# Designing a nanobody against an Ornithobacterium rhinotracheale DUF4252 protein

We begin with a 126-residue nanobody that sits against strands, loops and helices of its target, a DUF4252 domain-containing protein from Ornithobacterium rhinotracheale. Every structure and outcome here is a computed prediction, and real binding may differ.

The target: MKKVFLTLSFLAMSLTFAQVTPEFDKRLKDNQLTFDYPKSFENVPVIENAQMPYDFAIKMPNKDFEVRYRIVQALEGKNITAKDIDAYTLIAASNIGGVNKANRIMTLSSNDVKNEFNADFGSVTITEVKGDFTKNKYKYCYLVTLAKDKVATVYIMYLGNNVQEFRSLMDPIINSLKFK

The starting nanobody: QVQLQESGGGLVQAGGSLRLSCAASGGPISNYDVAWFRQAPGKAREFAAGIGALDDSTDYEDSVKGRFTISRDNAKNTMYLQMNSLKPEDTAVYYCAADRPRVGGLSRDPNDYDYWGKGTQVTVSS

Backbone model:
């Protein structure tokens, strides 16, 4: 009885030190991804969302800043191009904010996405957010789409209320998720 | 491939003004983070100012902040650097540079920029 309680306490302490959920850890490993959990963030529950499902979310406590991660495994036998990633970003932005709510979709530097994320392609936009996507908590999404050909596509949704603050808010987490 | 050509350099007295232009061809300048670097005699090439493609955010090296203004005219496919209150220490070759956007904003590292102009000399006399 006492050993079982101590074991449960140790497992609870181990889970307290675990940065990602077991489900997200499996998604990462199955898709050749790593996640370096950033300081000053905490987990938030994933809200079921048919418009734009996601696998994991973290936020800065006491700030209007949340990050959501969606991993989509590559289809067997399909190659991914830079044009595909821009299209995926447009579709995701439309699901997040509605039609015509995003800035231009911008293709990221291939050298930068390789060096920073070990990805082949990347794309970025900023979109307004539909109220029900975040239950009116956030106005904007800085959306980054990364892909490694034949491996996976990842959507990183940086959620906030002030477009001008995204750069500084993203700085501690920008490289948390990478391809192996 | 985008190609960049600077113009507008020259000799100016201290306290004066110049406007540098960077004309782009082979692609729309609006698709790129663009920056001005400068290289004084005997020094490394250093970041002066930049403007981001995604949100037009600007960044300035401390010694030029408040005196230099970067801008972009997408209809003319041209970036500008307005340089006011020029000092002798602003004497340098000024280079226009461009790169596809990166996550998190502009880089100050010249090695992160793929496309470069040939440079234009700015000389500020006492």
């Amino acid at each position: 009885m006492k050993k079982v309680f101590l074991t449960l306490s140790f497992l609870a302490m181990s889970l307290t030190f675990a940065q990602v959920t077991p489900e997200f850890d499996k998604r990462l490993k199955d898709n050749q991804l790593t996640f370096d959990y950033p300081k000053s963030f905490e987990n938030v529950p994933v809200i079921e969302n048919a418009q734009m499902p996601y696998d994991f979310a973290i936020k800065m406590p006491n700030k209007d800043f949340e990050v959501r991660y969606r991993i989509v495994q590559a289809l067997e036998g399909k190659n991914i191009t830079a044009k595909d990633i821009d299209a995926y970003t447009l579709i995701a932005a439309s699901n997040i904010g509605g039609v015509n709510k995003a800035n231009r979709i911008m293709t990221l530097s291939s050298n930068d996405v390789k060096n920073e994320f070990n990805a082949d392609f990347g794309s970025v936009t900023i979109t307004e957010v539909k109220g029900d996507f975040t239950k009116n908590k956030y106005k904007y999404c800085y959306l980054v789409t990364l892909a490694k050909d034949k491996v996976a596509t990842v959507y990183i949704m940086y959620l906030g209320n002030n477009v001008q603050e995204f750069r500084s808010l993203m700085d501690p987490i920008i490289n948390s998720l990478k391809f192996k | 491939q985008v190609q960049l050509q600077e113009s507008g350099g020259g000799l100016v007295q201290a306290g004066g003004s110049l406007r540098l232009s960077c004309a782009a061809s082979g692609g729309p300048i609006s698709n790129y983070d663009v920056a001005w670097f400068r290289q004084a005699p005997g020094k490394a090439r250093e970041f002066a100012a930049g403007i981001g493609a995604l949100d037009d955010s600007t960044d300035y090296e401390d010694s030029v902040k408040g005196r230099f203004t970067i801008s972009r005219d997408n209809a003319k496919n041209t970036m500008y650097l307005q340089m006011n209150s020029l000092k002798p220490e602003d004497t340098a070759v000024y280079y226009c540079a461009a790169d596809r956007p990166r996550v998190g904003g502009l880089s100050r590292d010249p090695n992160d920029y793929d496309y470069w102009g040939k440079g234009t000399q700015v000389t500020v006399s006492s």

Numbering runs sequentially along each chain, without an antibody scheme. CDR3 makes most of the contacts: P101 forms a backbone hydrogen bond with target S109, R102 makes salt bridges with target D112 and E116, and V103 rests in a hydrophobic patch of target L108, F117, V144 and I174. From CDR2, L54 lies over the target's strands, while CDR1 hydrogen-bonds to target R104. We compare each variant with the best design so far, the reference.

Variant 1. We change D to S at nanobody position 112, and the mutation is predicted to be neutral. The aspartate sits near the target's own D112, whereas serine makes no lasting contact. That repulsion apparently costs little, and the starting design remains the reference.

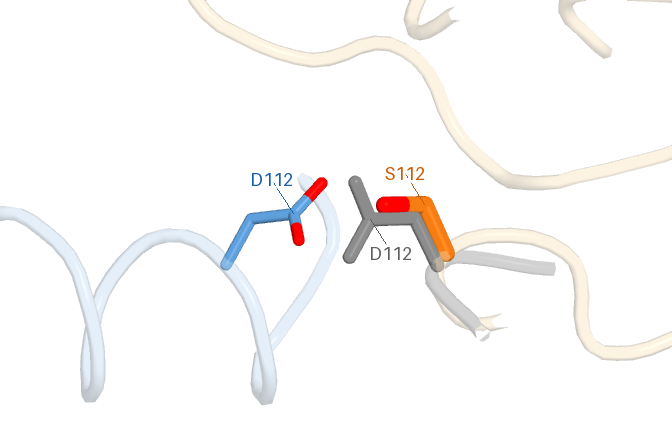
D to S at nanobody position 112 beside target D112, with the old side chain gray, the new one orange and the target blue. Dashes in these pictures mark polar contacts in a single prediction; the text follows the consensus of the predictions, so the two can differ.

Variant 2. With R to K at position 100, computed binding stays level. Both side chains lean on target S109. Among other shifts, nanobody P101 loses its backbone hydrogen bond and nanobody D55 meets target V163. We keep arginine.

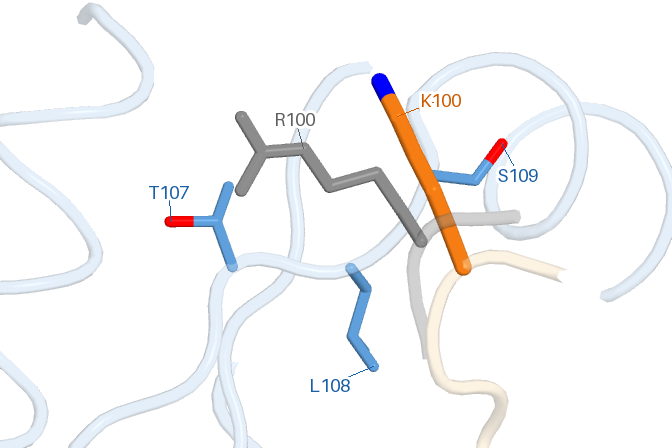
R to K at position 100, with target T107, L108 and S109.

Variant 3. Next is V to L at position 103, and predicted binding is stronger. Leucine keeps valine's hydrophobic partners and adds a backbone hydrogen bond to target D112, suggesting that the longer side chain seats the loop better. Nanobody D55 gains a salt bridge to target R167, although nanobody L54 loses some packing. This becomes the reference.

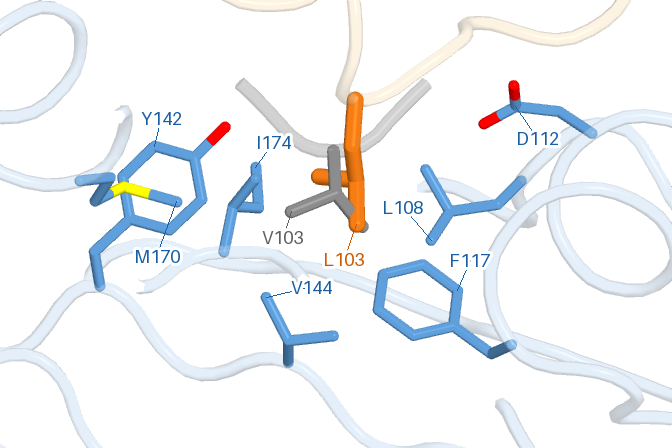
V to L at position 103, among target L108, D112, F117, V144 and I174.

Variant 4. We combine L to I at position 54 with G to T at position 104, and computed binding goes up. Isoleucine retains target M106 and V124 and also reaches I126 and Y142. Where glycine only grazes target R167, threonine hydrogen-bonds to target D112 and rests against E116. Either mutation could be responsible, and both carry forward.

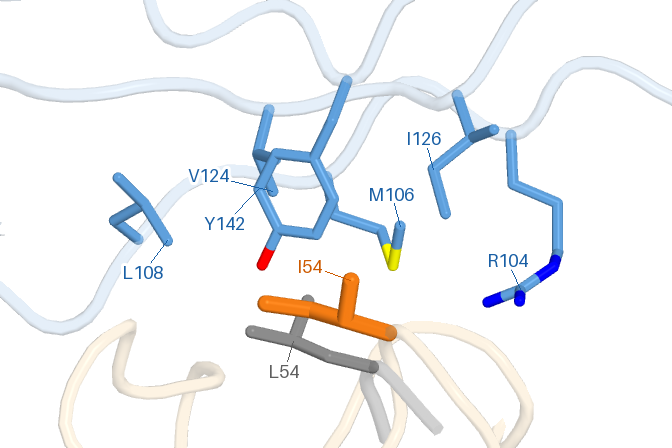
L to I at position 54, with target M106, V124, I126 and Y142.

Variant 5. With I to Y at position 54 and T to S at position 104, predicted affinity is much lower. Tyrosine hydrogen-bonds to the backbone of target R104 but gives up target V124 and Y142, and nanobody L103 also loses Y142. Serine preserves threonine's partners, so the bulky ring is the likelier cause, though it is not tested alone.

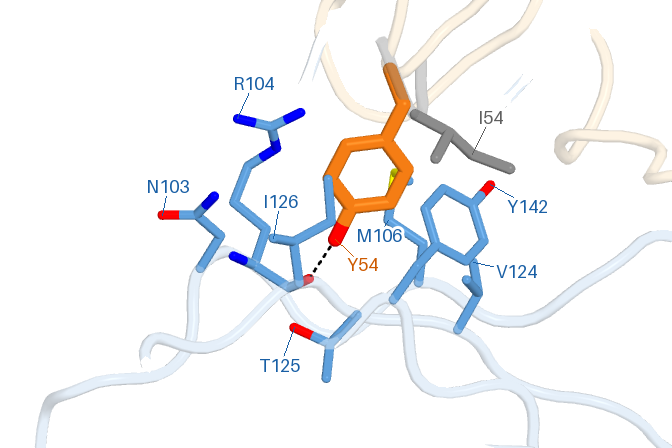
I to Y at position 54, near target R104, M106, V124, I126 and Y142.

Variant 6. Together, D to G at position 56 and R to Y at position 100 are predicted to be very harmful. In the reference, the aspartate has no stable partner and the arginine lies along target T107, L108 and S109. The variant cannot be placed reliably, so contacts cannot tell us why.

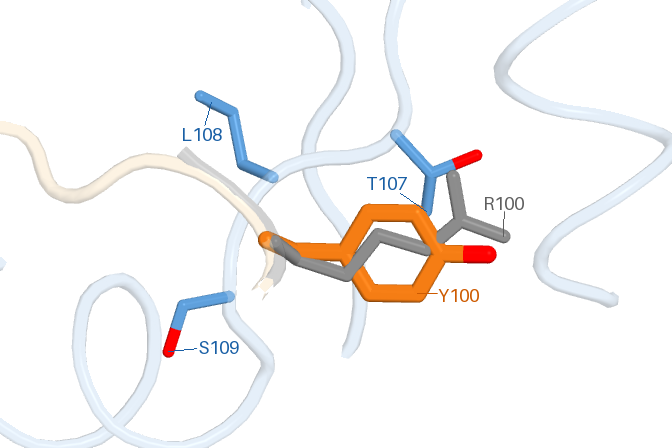
R to Y at position 100, overlaid on the reference pose by target T107, L108 and S109.

Variant 7. Now we pair P to L at position 101 with T to S at position 104, and computed binding goes down sharply. Leucine keeps the backbone bond to target S109 but trades target M106 for L108 and V124. Serine again retains threonine's contacts, so we may be missing proline's rigidity or fit, although serine could contribute.

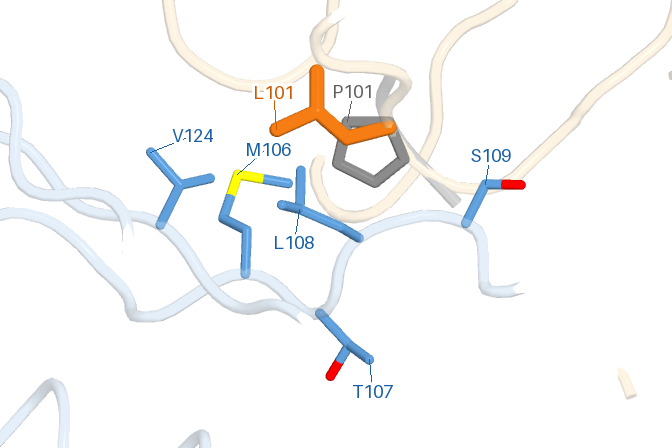
P to L at position 101, with target M106, L108, S109 and V124.

Variant 8. For I to L at position 54 with R to K at position 100, predicted binding is weaker. Leucine lets go of target I126 and Y142, and lysine of target T107 and L108. Since lysine is neutral in variant 2, this points tentatively to isoleucine's shape suiting the strands better.

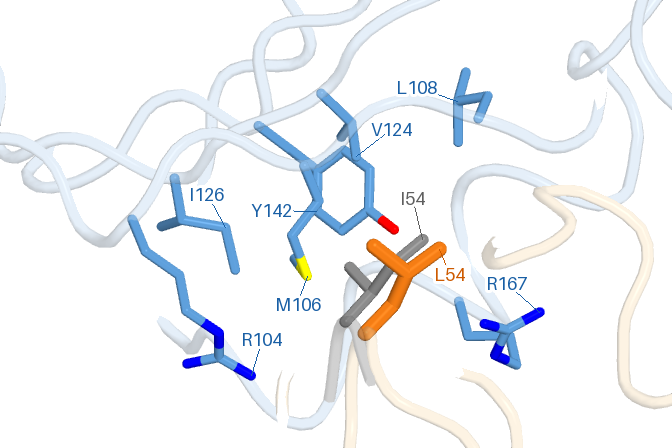
I to L at position 54, facing target M106, V124, I126 and Y142.

Variant 9. Changing L to T at position 103 and T to E at position 104 is predicted to be strongly deleterious. No dependable arrangement emerges, so we can only reason from the reference. Threonine would bring a smaller, polar group to leucine's hydrophobic patch, and glutamate a negative charge beside target D112 and E116.

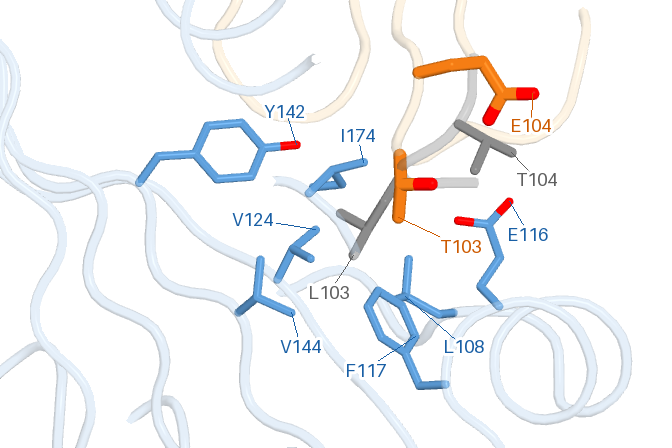
L to T at position 103 and T to E at position 104, with target L108, E116, F117 and V144.

Variant 10. With D to N at position 55 and G to L at position 105, predicted binding is far weaker. Both original residues lie by target R167, the aspartate forming a salt bridge and the glycine just brushing it. Lost charge or added bulk might be the problem, but the variant's placement is too uncertain to say.

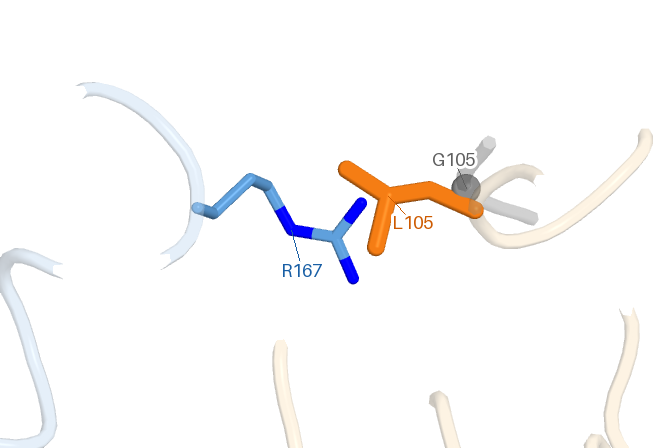
G to L at position 105, overlaid on the reference pose beside target R167.

Variant 11. We try P to N at position 101, and predicted affinity is much lower. Proline lies against target M106 and bonds through its backbone to target S109; with asparagine, there is no convincing docked structure. As variant 7 also suggests, the ring may hold CDR3 in shape.

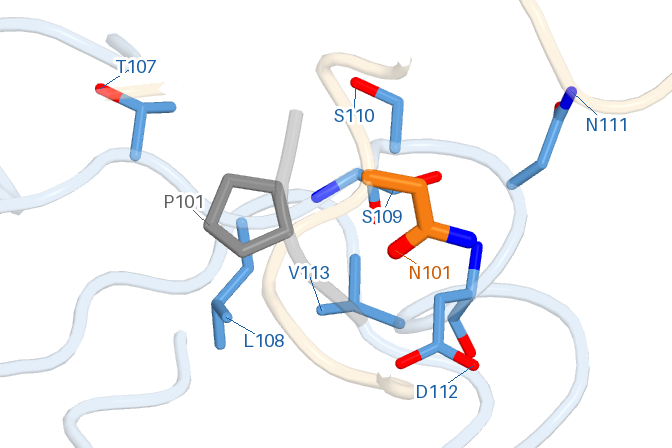
P to N at position 101, overlaid on the reference pose along target T107 through V113.

Variant 12. The mutation R to N at position 100 is predicted to be harmless. Asparagine covers target T107, L108 and S109 just as arginine does, so length and positive charge seem dispensable here. The reference is unchanged.

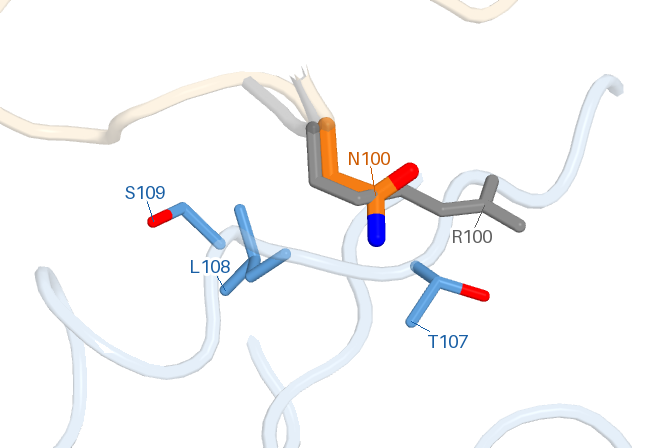
R to N at position 100, beside target T107, L108 and S109.

Variant 13. With G to L at position 105 alone, computed binding goes down steeply. Leucine presses against target R167 and S168, where glycine hardly makes contact, and the nanobody shifts. New salt bridges form, but nanobody P101 loses its backbone bond to target S109. The original pose probably has no room for leucine, which could also account for variant 10.

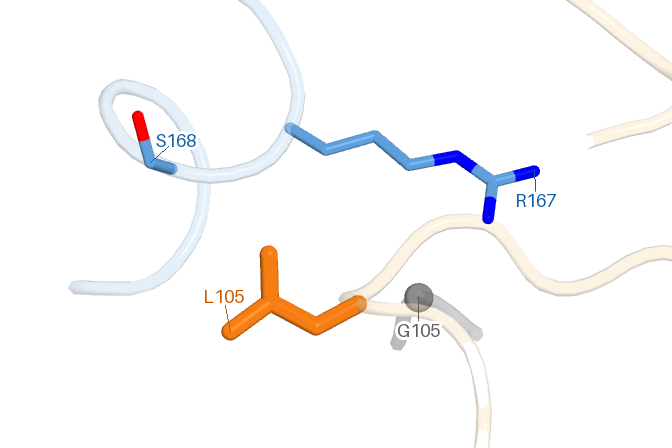
G to L at position 105 by target R167 and S168, with the old nanobody overlaid on the new pose.

Variant 14. We change R to G at position 100, and predicted affinity is higher. Glycine only skims target T107, L108 and S109, but its neighbours engage: nanobody D99 touches and hydrogen-bonds to target S109, and nanobody P101 reaches target L108. Removing the side chain plausibly lets the loop settle more closely. This becomes the reference.

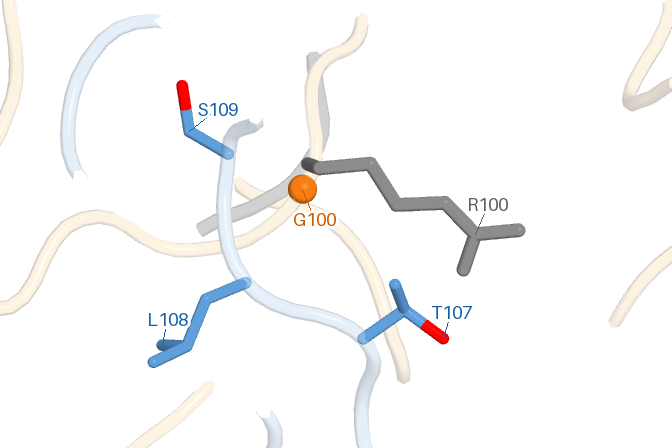
R to G at position 100, with target T107, L108 and S109.

Variant 15. For T to H at position 104, predicted binding is about the same. Histidine stays against target E116, exchanges the hydrogen bond to target D112 for one to N175, and touches target F117 and I174. The gains may simply offset the loss, and threonine stays.

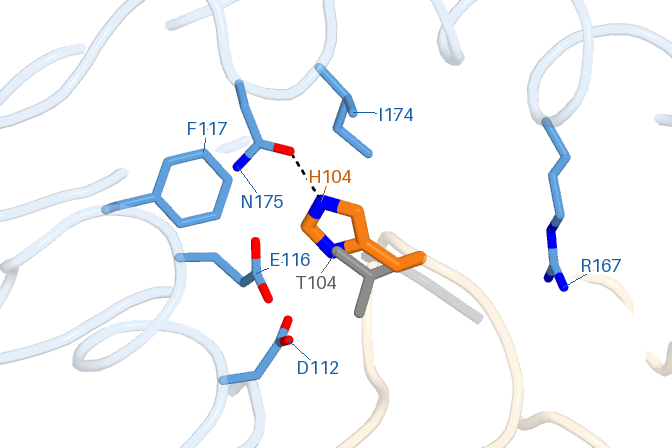
T to H at position 104, among target D112, E116, F117, I174 and N175.

Variant 16. With G to S at position 100, computed binding goes down. Serine makes fuller contact with target S109, but nanobody D99 and P101 lose the contacts they gain with glycine. Even a small side chain seems to prevent that closer fit, so we keep glycine.

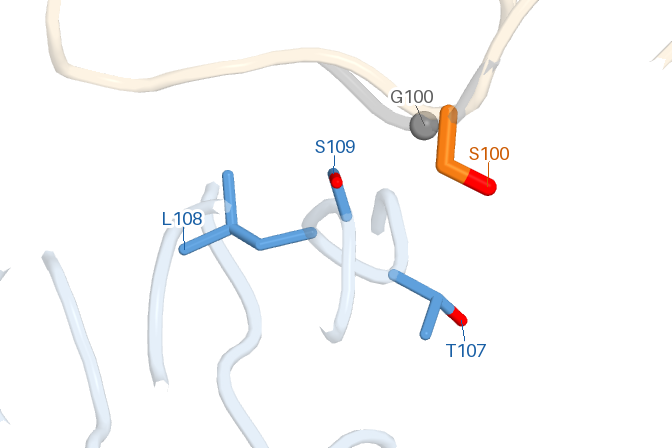
G to S at position 100, next to target T107, L108 and S109.

Variant 17. The mutation L to F at position 103 is predicted to be highly deleterious. Phenylalanine keeps most of leucine's partners and extends to target Y158 and M170, but leaves target L108, while nanobody D99 loses packing against target S109. The contacts do not fully explain so large a drop; the ring may be too bulky.

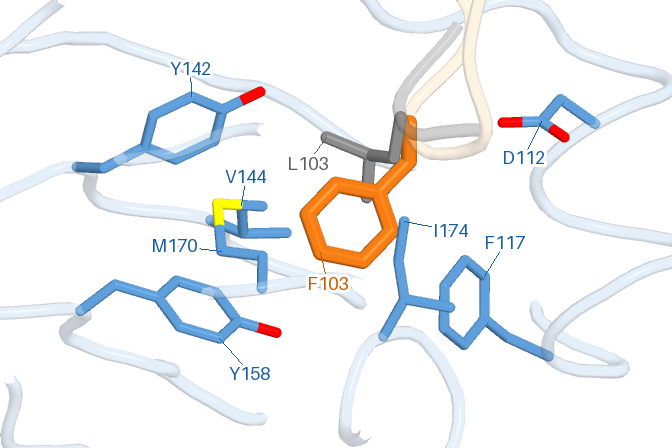
L to F at position 103, with target F117, Y142, Y158, M170 and I174.

The best design overall is variant 14, with far stronger predicted binding than the start. It carries L to I at position 54, R to G at position 100, V to L at position 103 and G to T at position 104.

Its sequence: QVQLQESGGGLVQAGGSLRLSCAASGGPISNYDVAWFRQAPGKAREFAAGIGAIDDSTDYEDSVKGRFTISRDNAKNTMYLQMNSLKPEDTAVYYCAADGPRLTGLSRDPNDYDYWGKGTQVTVSS

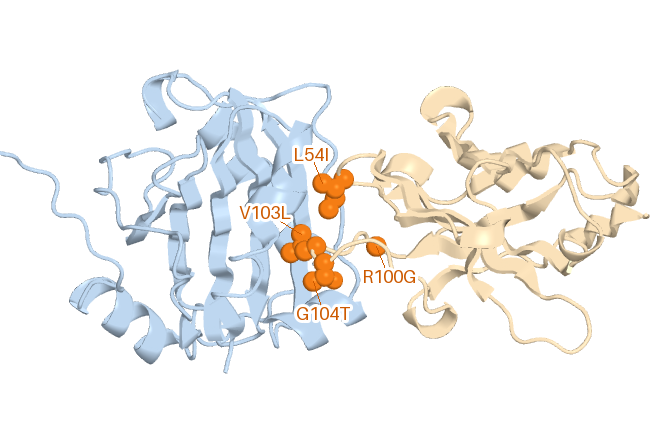
The final complex, with the target pale blue, the nanobody pale orange and side chains that differ from the start as orange spheres.

So what does this target want? The predictions favor medium-sized aliphatic side chains at two nanobody positions: leucine at 103, in the patch of target L108, F117, Y142, V144 and I174, and probably isoleucine at 54, against target M106, V124 and Y142. Along the target loop around S109, they favor glycine at 100 and proline at 101, with nanobody D99 adding a hydrogen bond. Facing acidic target D112 and E116, the best design keeps arginine at 102, which is never varied, and an uncharged hydrogen-bonding residue at 104, where threonine and histidine do about equally well.

The predictions argue against phenylalanine at 103, bulk at 105 and replacing the proline at 101. From paired mutations only, they also caution against tyrosine at 54 or 100, a polar residue at 103 and a negative charge at 104. Throughout, the fit of the loop appears to matter more than how much of the target any one side chain touches.